A glutamine in the middle of a helical surface marks this site on a helix-turn-helix domain-containing protein from Enterobacterales. Two loops of the starting nanobody reach it with backbone hydrogen bonds, and nonpolar and charged side chains lie around it.

Target sequence: MVNNRSFVERFSIKINDIRVEKNLTIEQLADLASVHRTTIGLIIRNERSPSLQMAKQITDALGIHLSEIIAQIEVEIEIDKGID

Starting nanobody: QVQLVESGGGSVQAGGSLRLSCAASGYTLLIFWRGWFRQAPGKEREGVAALDKIRGTTYYADSVKGRFTVSLDNAKNTVYLQMNSLKPEDTALYYCAASRSVYINVNKPGDFAYWGQGTQVTVSA

This is the structural model for those sequences.
């Protein structure tokens, strides 16, 4: 059971899982998102929070909507905290 | 880049049972809804059952409540539709569907982006 993970931590996990599913390296994702590879690495390791604009660039590069990620994370948080 | 493949259709007499399967492959991590629809000749495609992958919540059409059960095997990435007490009126082409979107009308085919090719279920009197 995953309790008390922050929204940003859940975002980092989800985008990294999608990157791995699509067989993209951190450098390839960085290039697609127009974000420096060091910054992508920090975001994926949850060592830096992305700005809203940067989150949008990353999800666009992965071919997904930011709104879909946000909505799913909100559902996960509701379940983990017992909010329905 | 999501592929859905239905199986398990066939012919059965009224009162019988069938179990449909829908295997998903490709980029499936963000699939949130898994649904079943059906279409009888001359009729519009209608929602039968749906399952929310994260909450585990299930929805059923009134005409199948108590007879049909939708379930998910995460390890096989496969959704099942157990159909019991089948009636001739259940005869249709059955489709599985999937959506990444959380906020959809599960009875509206247009809210699902991914579809299988369908499997025929025929229930004789």
């Amino acid at each position: 059971m995953v309790n008390n993970r922050s929204f940003v931590e859940r975002f980092s996990i989800k985008i990294n899982d999608i990157r791995v599913e699509k067989n993209l390296t951190i450098e390839q994702l960085a290039d697609l998102a127009s974000v420096h590879r060091t910054t992508i690495g920090l975001i994926i390791r949850n060592e830096r929070s992305p700005s809203l604009q940067m989150a949008k660039q990353i999800t666009d590069a992965l071919g997904i909507h930011l709104s879909e990620i946000i909505a799913q994370i909100e559902v996960e948080i509701e379940i983990d905290k017992g909010i329905d | 880049q999501v592929q859905l493949v239905e199986s398990g259709g066939g012919s059965v007499q009224a009162g019988g049972s069938l179990r449909l399967s829908c295997a998903a492959s490709g980029y499936t991590l963000l699939i949130f809804w898994r649904g079943w629809f059906r279409q009888a000749p001359g009729k519009e495609r209608e929602g039968v059952a749906a399952l929310d992958k994260i909450r585990g919540t299930t929805y059923y059409a009134d005409s199948v409540k108590g007879r049909f059960t939708v379930s998910l095997d995460n390890a096989k990435n496969t959704v099942y539709l157990q159909m019991n007490s089948l009636k001739p009126e259940d005869t249709a082409l059955y489709y599985c569907a999937a959506s990444r979107s959380v906020y959809i009308n599960v009875n509206k085919p247009g809210d699902f982006a991914y579809w299988g090719q369908g499997t025929q279920v025929t229930v004789s009197a």

All structures and all gains or losses in binding described here are computed, and none has been checked by experiment. Numbering runs sequentially along each chain and follows no antibody scheme.

The glutamine is target Q72, and its hydrogen-bonding partners are nanobody L30 in CDR1 and R100 in CDR3. CDR1 also covers the target's D17, I18, E21 and K22, while CDR2 lies near V75 and I79. Each round alters the parent sequence, meaning the best design so far, and is ranked against it by predicted binding.

## Round 1: I54L

Replacing I54 in CDR2 with leucine ranks far lower. The isoleucine rests against target V75 and E76, whereas the variant cannot be placed on the target with confidence. The two side chains are equal in size, so branching near the backbone may matter, though no contacts are available to confirm this.

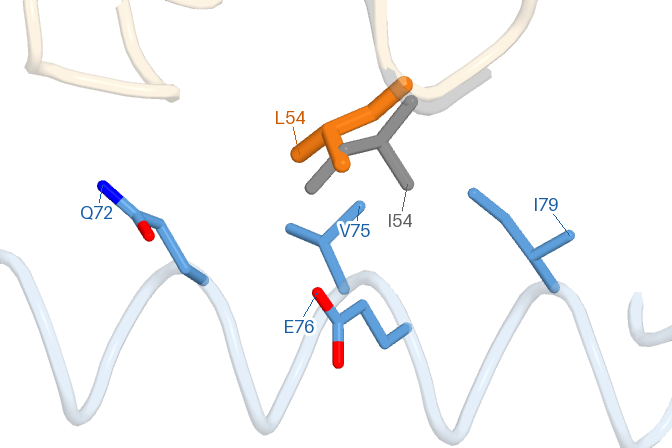
I54L beside target Q72, V75, E76 and I79, with the old side chain gray, the new one orange and the target's residues blue. These views use one predicted model apiece and draw its polar contacts as dashes; the description keeps to bonds found in a majority of the models.

## Round 2: T28N and F32H

With T28N and F32H in CDR1, the design ranks far lower. In the parent sequence, T28 makes a backbone hydrogen bond to target E21, and F32 lies across Q72 and V75. The variant has no reliable binding geometry, and neither replacement can be singled out.

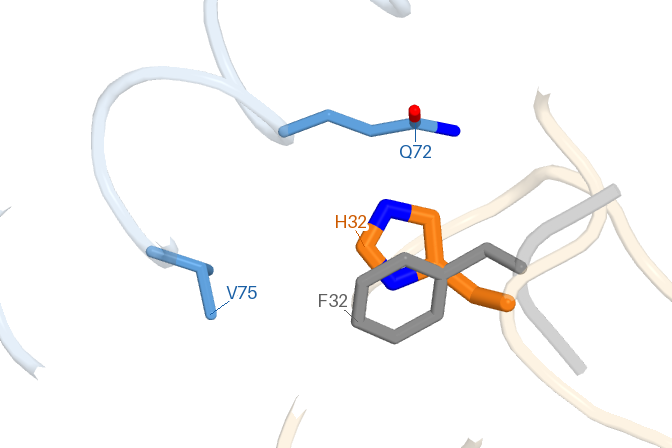
F32H with target Q72 and V75.

## Round 3: L30Y

The CDR1 replacement L30Y also ranks far lower. Leucine sits among target I18, I64 and I69, a cluster of aliphatic side chains. No dependable complex emerges with tyrosine, whose rigid ring and polar hydroxyl probably fit this nonpolar space poorly.

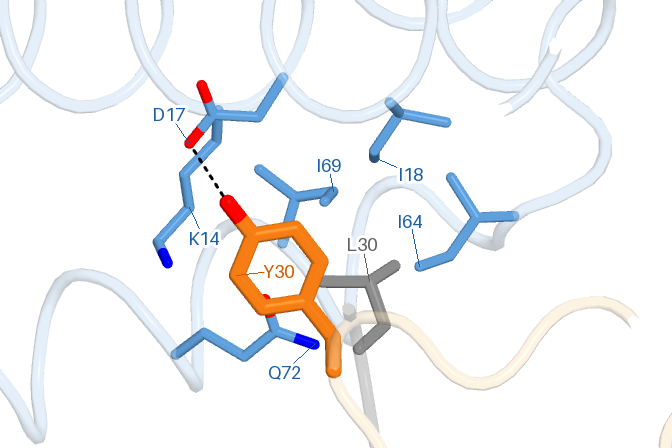
L30Y among target K14, D17, I18, I64, I69 and Q72.

## Round 4: L29A and F32T

Combining L29A and F32T in CDR1 gives a design that ranks far lower. Alanine keeps the backbone hydrogen bond to target E21 but gives up leucine's packing with D17 and E21. Threonine reaches Q72 but no longer V75. Nanobody T28 gains a hydrogen bond to E21 and I54 meets Q72, while R55, R100 and Y103 lose packing with V75, E68 and A71, respectively. The interface appears to loosen well beyond the altered loop.

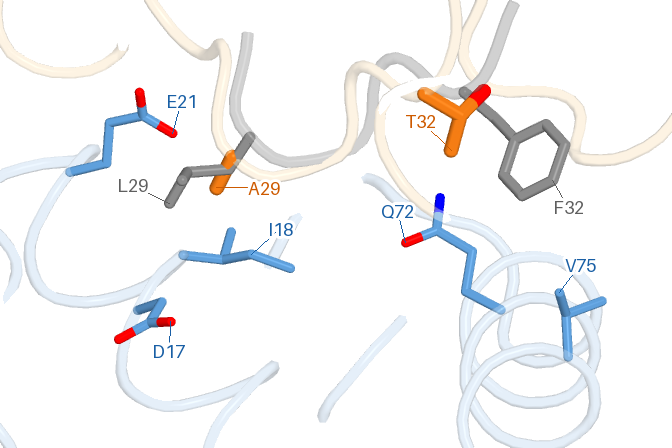
L29A and F32T with target D17, I18, E21, Q72 and V75.

## Round 5: Y27I

Y27I, in CDR1, ranks lower. Both side chains touch target E21 and K22, so the contacts do not explain the difference. A broad ring may cover the hydrocarbon stems of these charged residues better than isoleucine can.

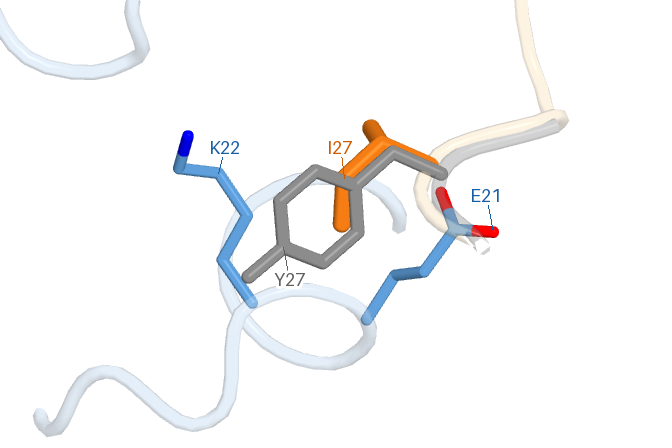
Y27I against target E21 and K22.

## Round 6: V102I

The design ranks lower with V102I in CDR3. Isoleucine keeps valine's contacts with target A71 and Q72. Elsewhere, nanobody L29 picks up I18 and I54 picks up Q72, but Y103 leaves A71. The extra carbon may nudge the loop away from a close fit.

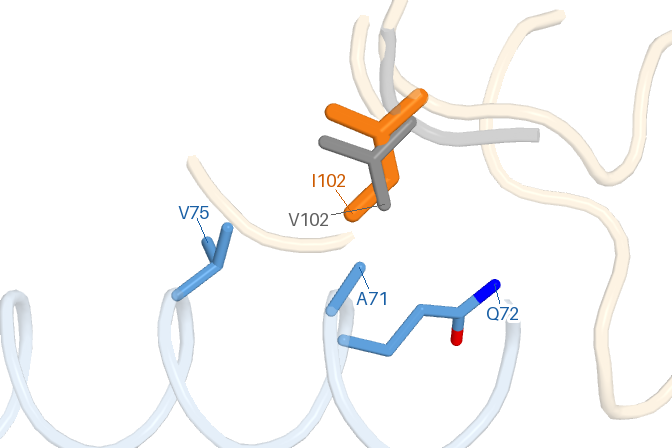
V102I with target A71, Q72 and V75.

## Round 7: R100Y and Y103R

Together, the CDR3 replacements R100Y and Y103R rank lower. Y100 lies against target I64 and E68 and retains the backbone hydrogen bond to Q72, but cannot form arginine's salt bridge with E68. Nanobody S101 now hydrogen-bonds to that glutamate. R103 finds no lasting partner, whereas Y103 touches A71.

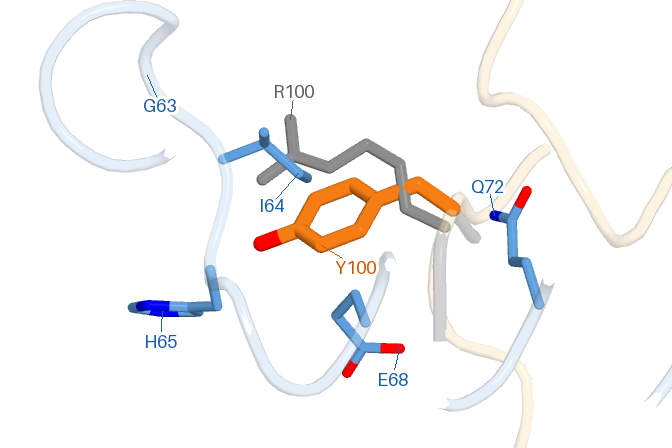
R100Y with target G63, I64, H65, E68 and Q72.

## Round 8: R100Y

On its own, R100Y ranks lower too, so the previous decline does not require Y103R. The same exchange recurs: the salt bridge to target E68 goes, while contact with I64 and the S101 hydrogen bond appear. With a bulky ring at this position, those gains seem insufficient to offset the loss.

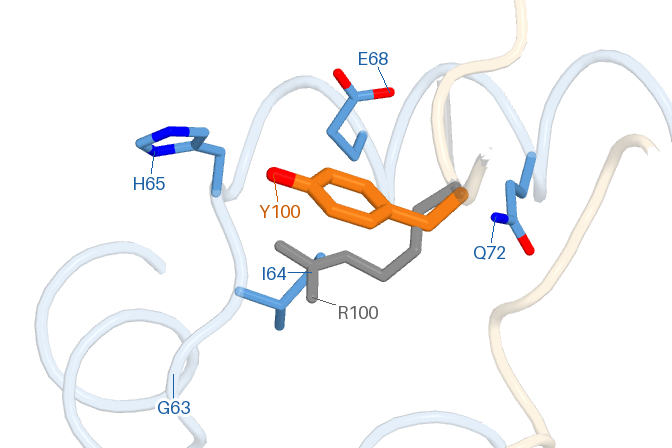
The single replacement R100Y beside target G63, I64, H65, E68 and Q72.

## Round 9: L30M

L30M, in CDR1, ranks higher. Methionine preserves leucine's contacts with target I18, I64 and I69 and the backbone hydrogen bond to Q72, and it adds packing with E68 and Q72. Its unbranched, flexible chain probably follows the nonpolar surface more closely than either leucine or tyrosine. The M30 design becomes the parent sequence.

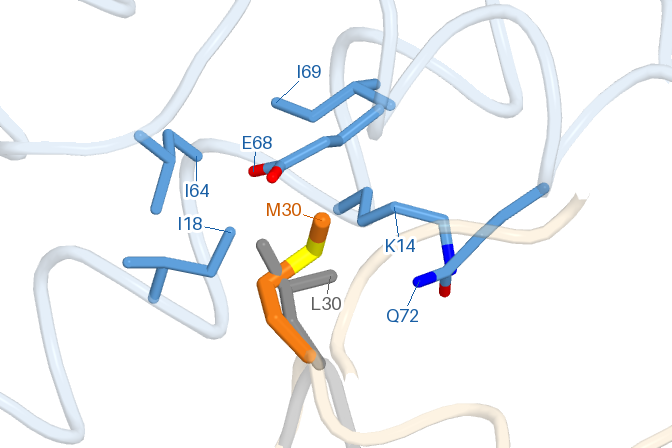
L30M among target K14, I18, I64, E68, I69 and Q72.

## Round 10: R100K and V102I

Pairing R100K with V102I in CDR3 ranks far lower. Lysine keeps the positive charge yet only grazes target E68 and Q72, losing both the salt bridge and the backbone hydrogen bond. I102 misses V75, which valine reaches in this parent sequence. Nanobody I54 gains Q72, but M30 loses I64 and F32 loses V75. V102I is already unfavorable in round 6, so lysine's share is uncertain.

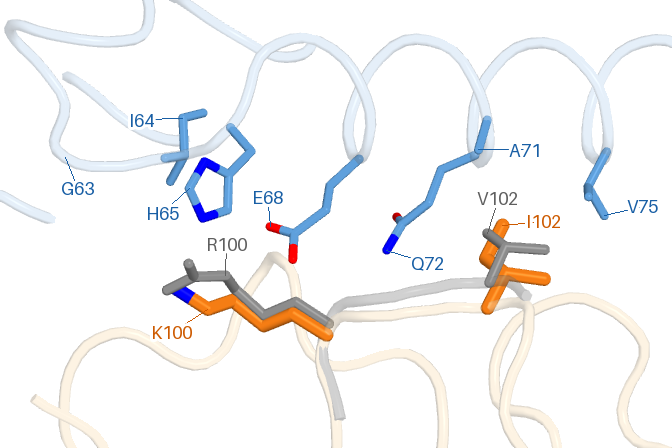
R100K and V102I with target G63, I64, H65, E68, A71, Q72 and V75.

## Round 11: F32Y and S101D

The variant carrying F32Y in CDR1 and S101D in CDR3 ranks far lower, and its placement is unreliable. F32Y adds a hydroxyl to the ring lying over target Q72 and V75. S101D puts a negative charge where serine just brushes E68. Repulsion between the acids is plausible, but neither replacement is tested alone.

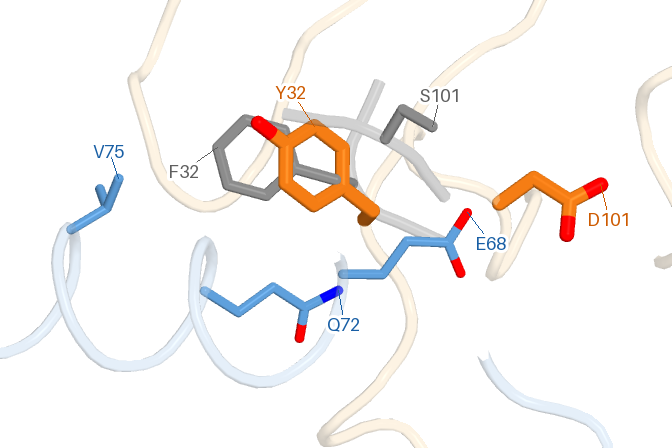
F32Y and S101D near target E68, Q72 and V75.

## Round 12: L29A

L29A by itself ranks lower. As in round 4, the backbone hydrogen bond to target E21 survives and nanobody T28 gains a hydrogen bond there, but packing with D17 and E21 disappears. Even beside acidic residues, leucine's nonpolar bulk appears useful.

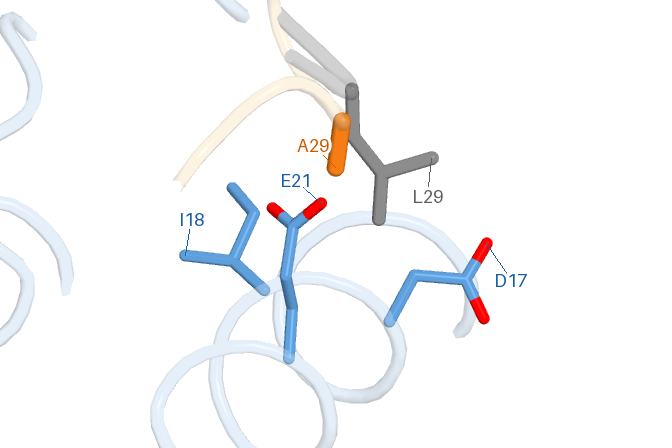
L29A beside target D17, I18 and E21.

## Round 13: L29A and M30L

When L29A is joined by M30L, the design ranks far lower. Position 29 loses the same packing as before, and the restored leucine gives up methionine's packing with target E68 and Q72. The backbone hydrogen bonds of both positions persist. The steeper fall than in round 12 supports the value of M30.

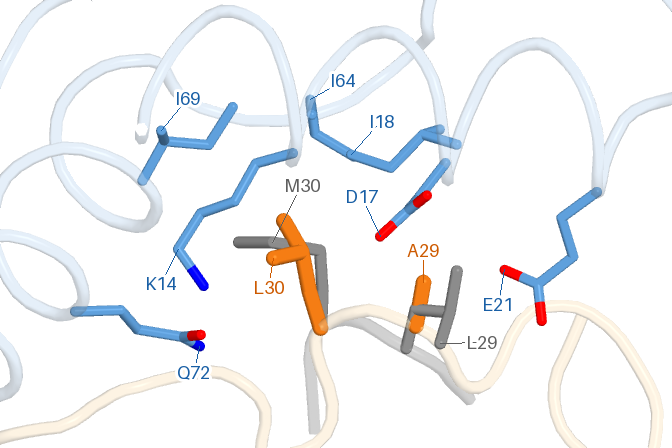
M30L and L29A with target K14, D17, I18, E21, I64, I69 and Q72.

## Round 14: Y27R

Y27R ranks far lower. Tyrosine lies over target E21 and K22, while the arginine variant yields no trustworthy arrangement. Arginine could in principle pair with the glutamate, but it also brings positive charge near the lysine and removes the aromatic ring. Either effect might contribute.

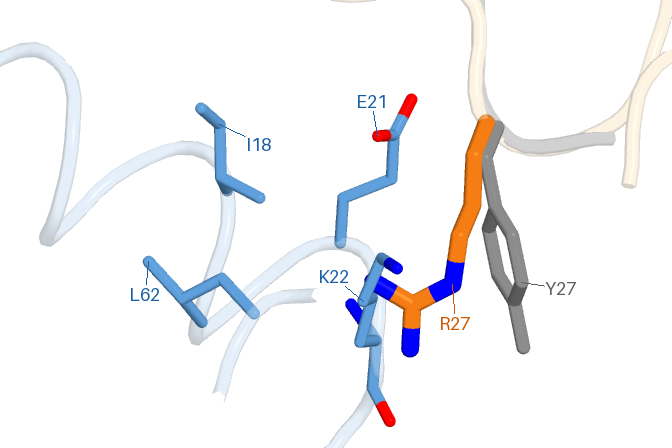
Y27R, laid onto the earlier design's pose, with target I18, E21, K22 and L62.

## Round 15: F32N and R100S

With F32N in CDR1 and R100S in CDR3, the design ranks higher. N32 only skims target Q72 and leaves V75. S100 trades the salt bridge with E68 for a hydrogen bond and keeps the backbone bond to Q72. Nanobody S101 also bonds to E68, and I54 gains Q72. Meanwhile M30 loses I64, and R55 loses a salt bridge that it makes with E78 in the parent sequence.

Small hydroxyl side chains may let CDR3 settle against E68 in a way that tyrosine does not, although the gain cannot be assigned to either replacement. Both are carried into the new parent sequence.

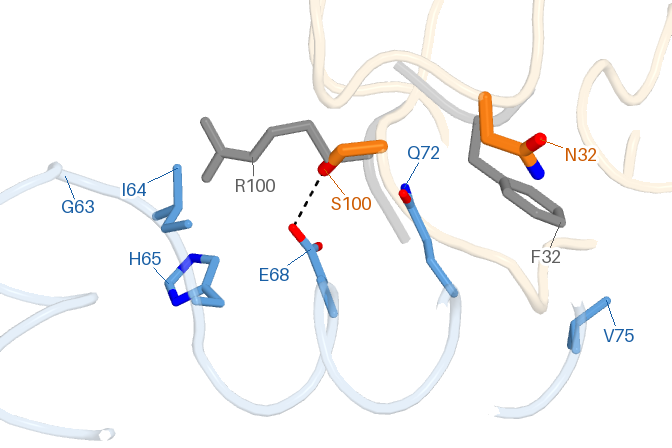
R100S and F32N with target G63, I64, H65, E68, Q72 and V75.

## Round 16: R55L

The CDR2 replacement R55L ranks lower. Leucine touches target V75 and I79 just as arginine does, so the contacts leave the result unexplained. Arginine's charge may suit the acidic surroundings, which include E78.

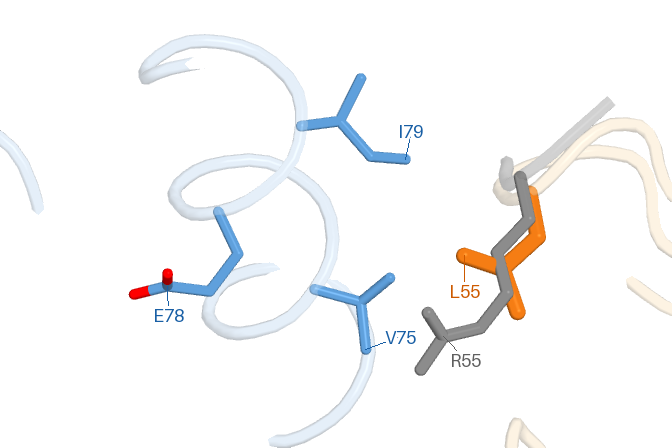
R55L with target V75, E78 and I79.

## Round 17: Y27R and R55I

Y27R combined with R55I ranks far lower. In the parent sequence, Y27 covers target E21 and K22, and R55 covers V75 and I79, but the variant has no credible pose. Y27R alone has that effect in round 14, so little can be inferred about I55.

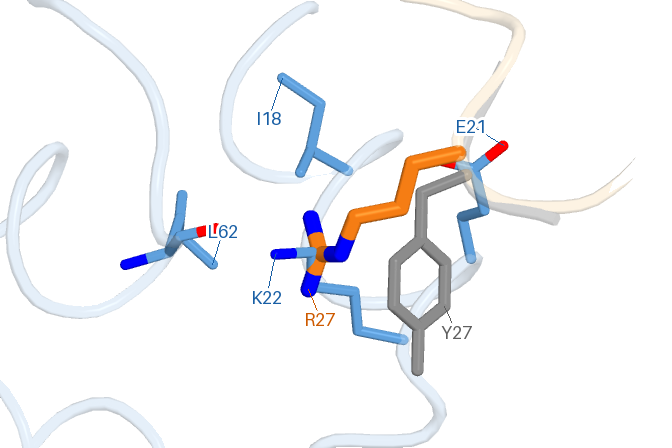
Y27R, laid onto the earlier design's pose, near target I18, E21, K22 and L62.

## What the site asks of a binder

The best design overall comes from round 15 and carries L30M, F32N and R100S. It ranks higher than the starting nanobody, and its interface is predicted with confidence.

Final sequence: QVQLVESGGGSVQAGGSLRLSCAASGYTLMINWRGWFRQAPGKEREGVAALDKIRGTTYYADSVKGRFTVSLDNAKNTVYLQMNSLKPEDTALYYCAASSSVYINVNKPGDFAYWGQGTQVTVSA

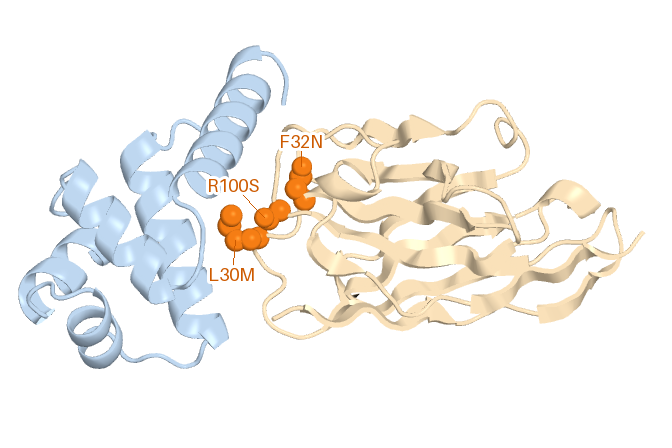
The whole final complex, with the target pale blue, the nanobody pale orange and the side chains that differ from the start as orange spheres.

In CDR1, the predictions favor aromatic Y27 over target E21 and K22, and leucine's bulk at position 29 against D17 and E21. Flexible, nonpolar M30 is preferred beside I18 and I69. Backbone hydrogen bonds tie nanobody positions 28 and 29 to E21, and positions 30 and 100 to Q72.

In CDR3, they favor compact V102 against target A71, Q72 and V75, with serines at 100 and 101 hydrogen-bonding to E68. A salt bridge there is dispensable, at least when S100 comes with N32. In CDR2, branched I54 and long, charged R55 are preferred around V75.

The predictions argue against tyrosine at nanobody position 30 or 100, alanine at 29, and isoleucine or arginine at 27. They also discourage the seemingly mild I54L and V102I, and R55L, which keeps its target neighbors yet ranks lower.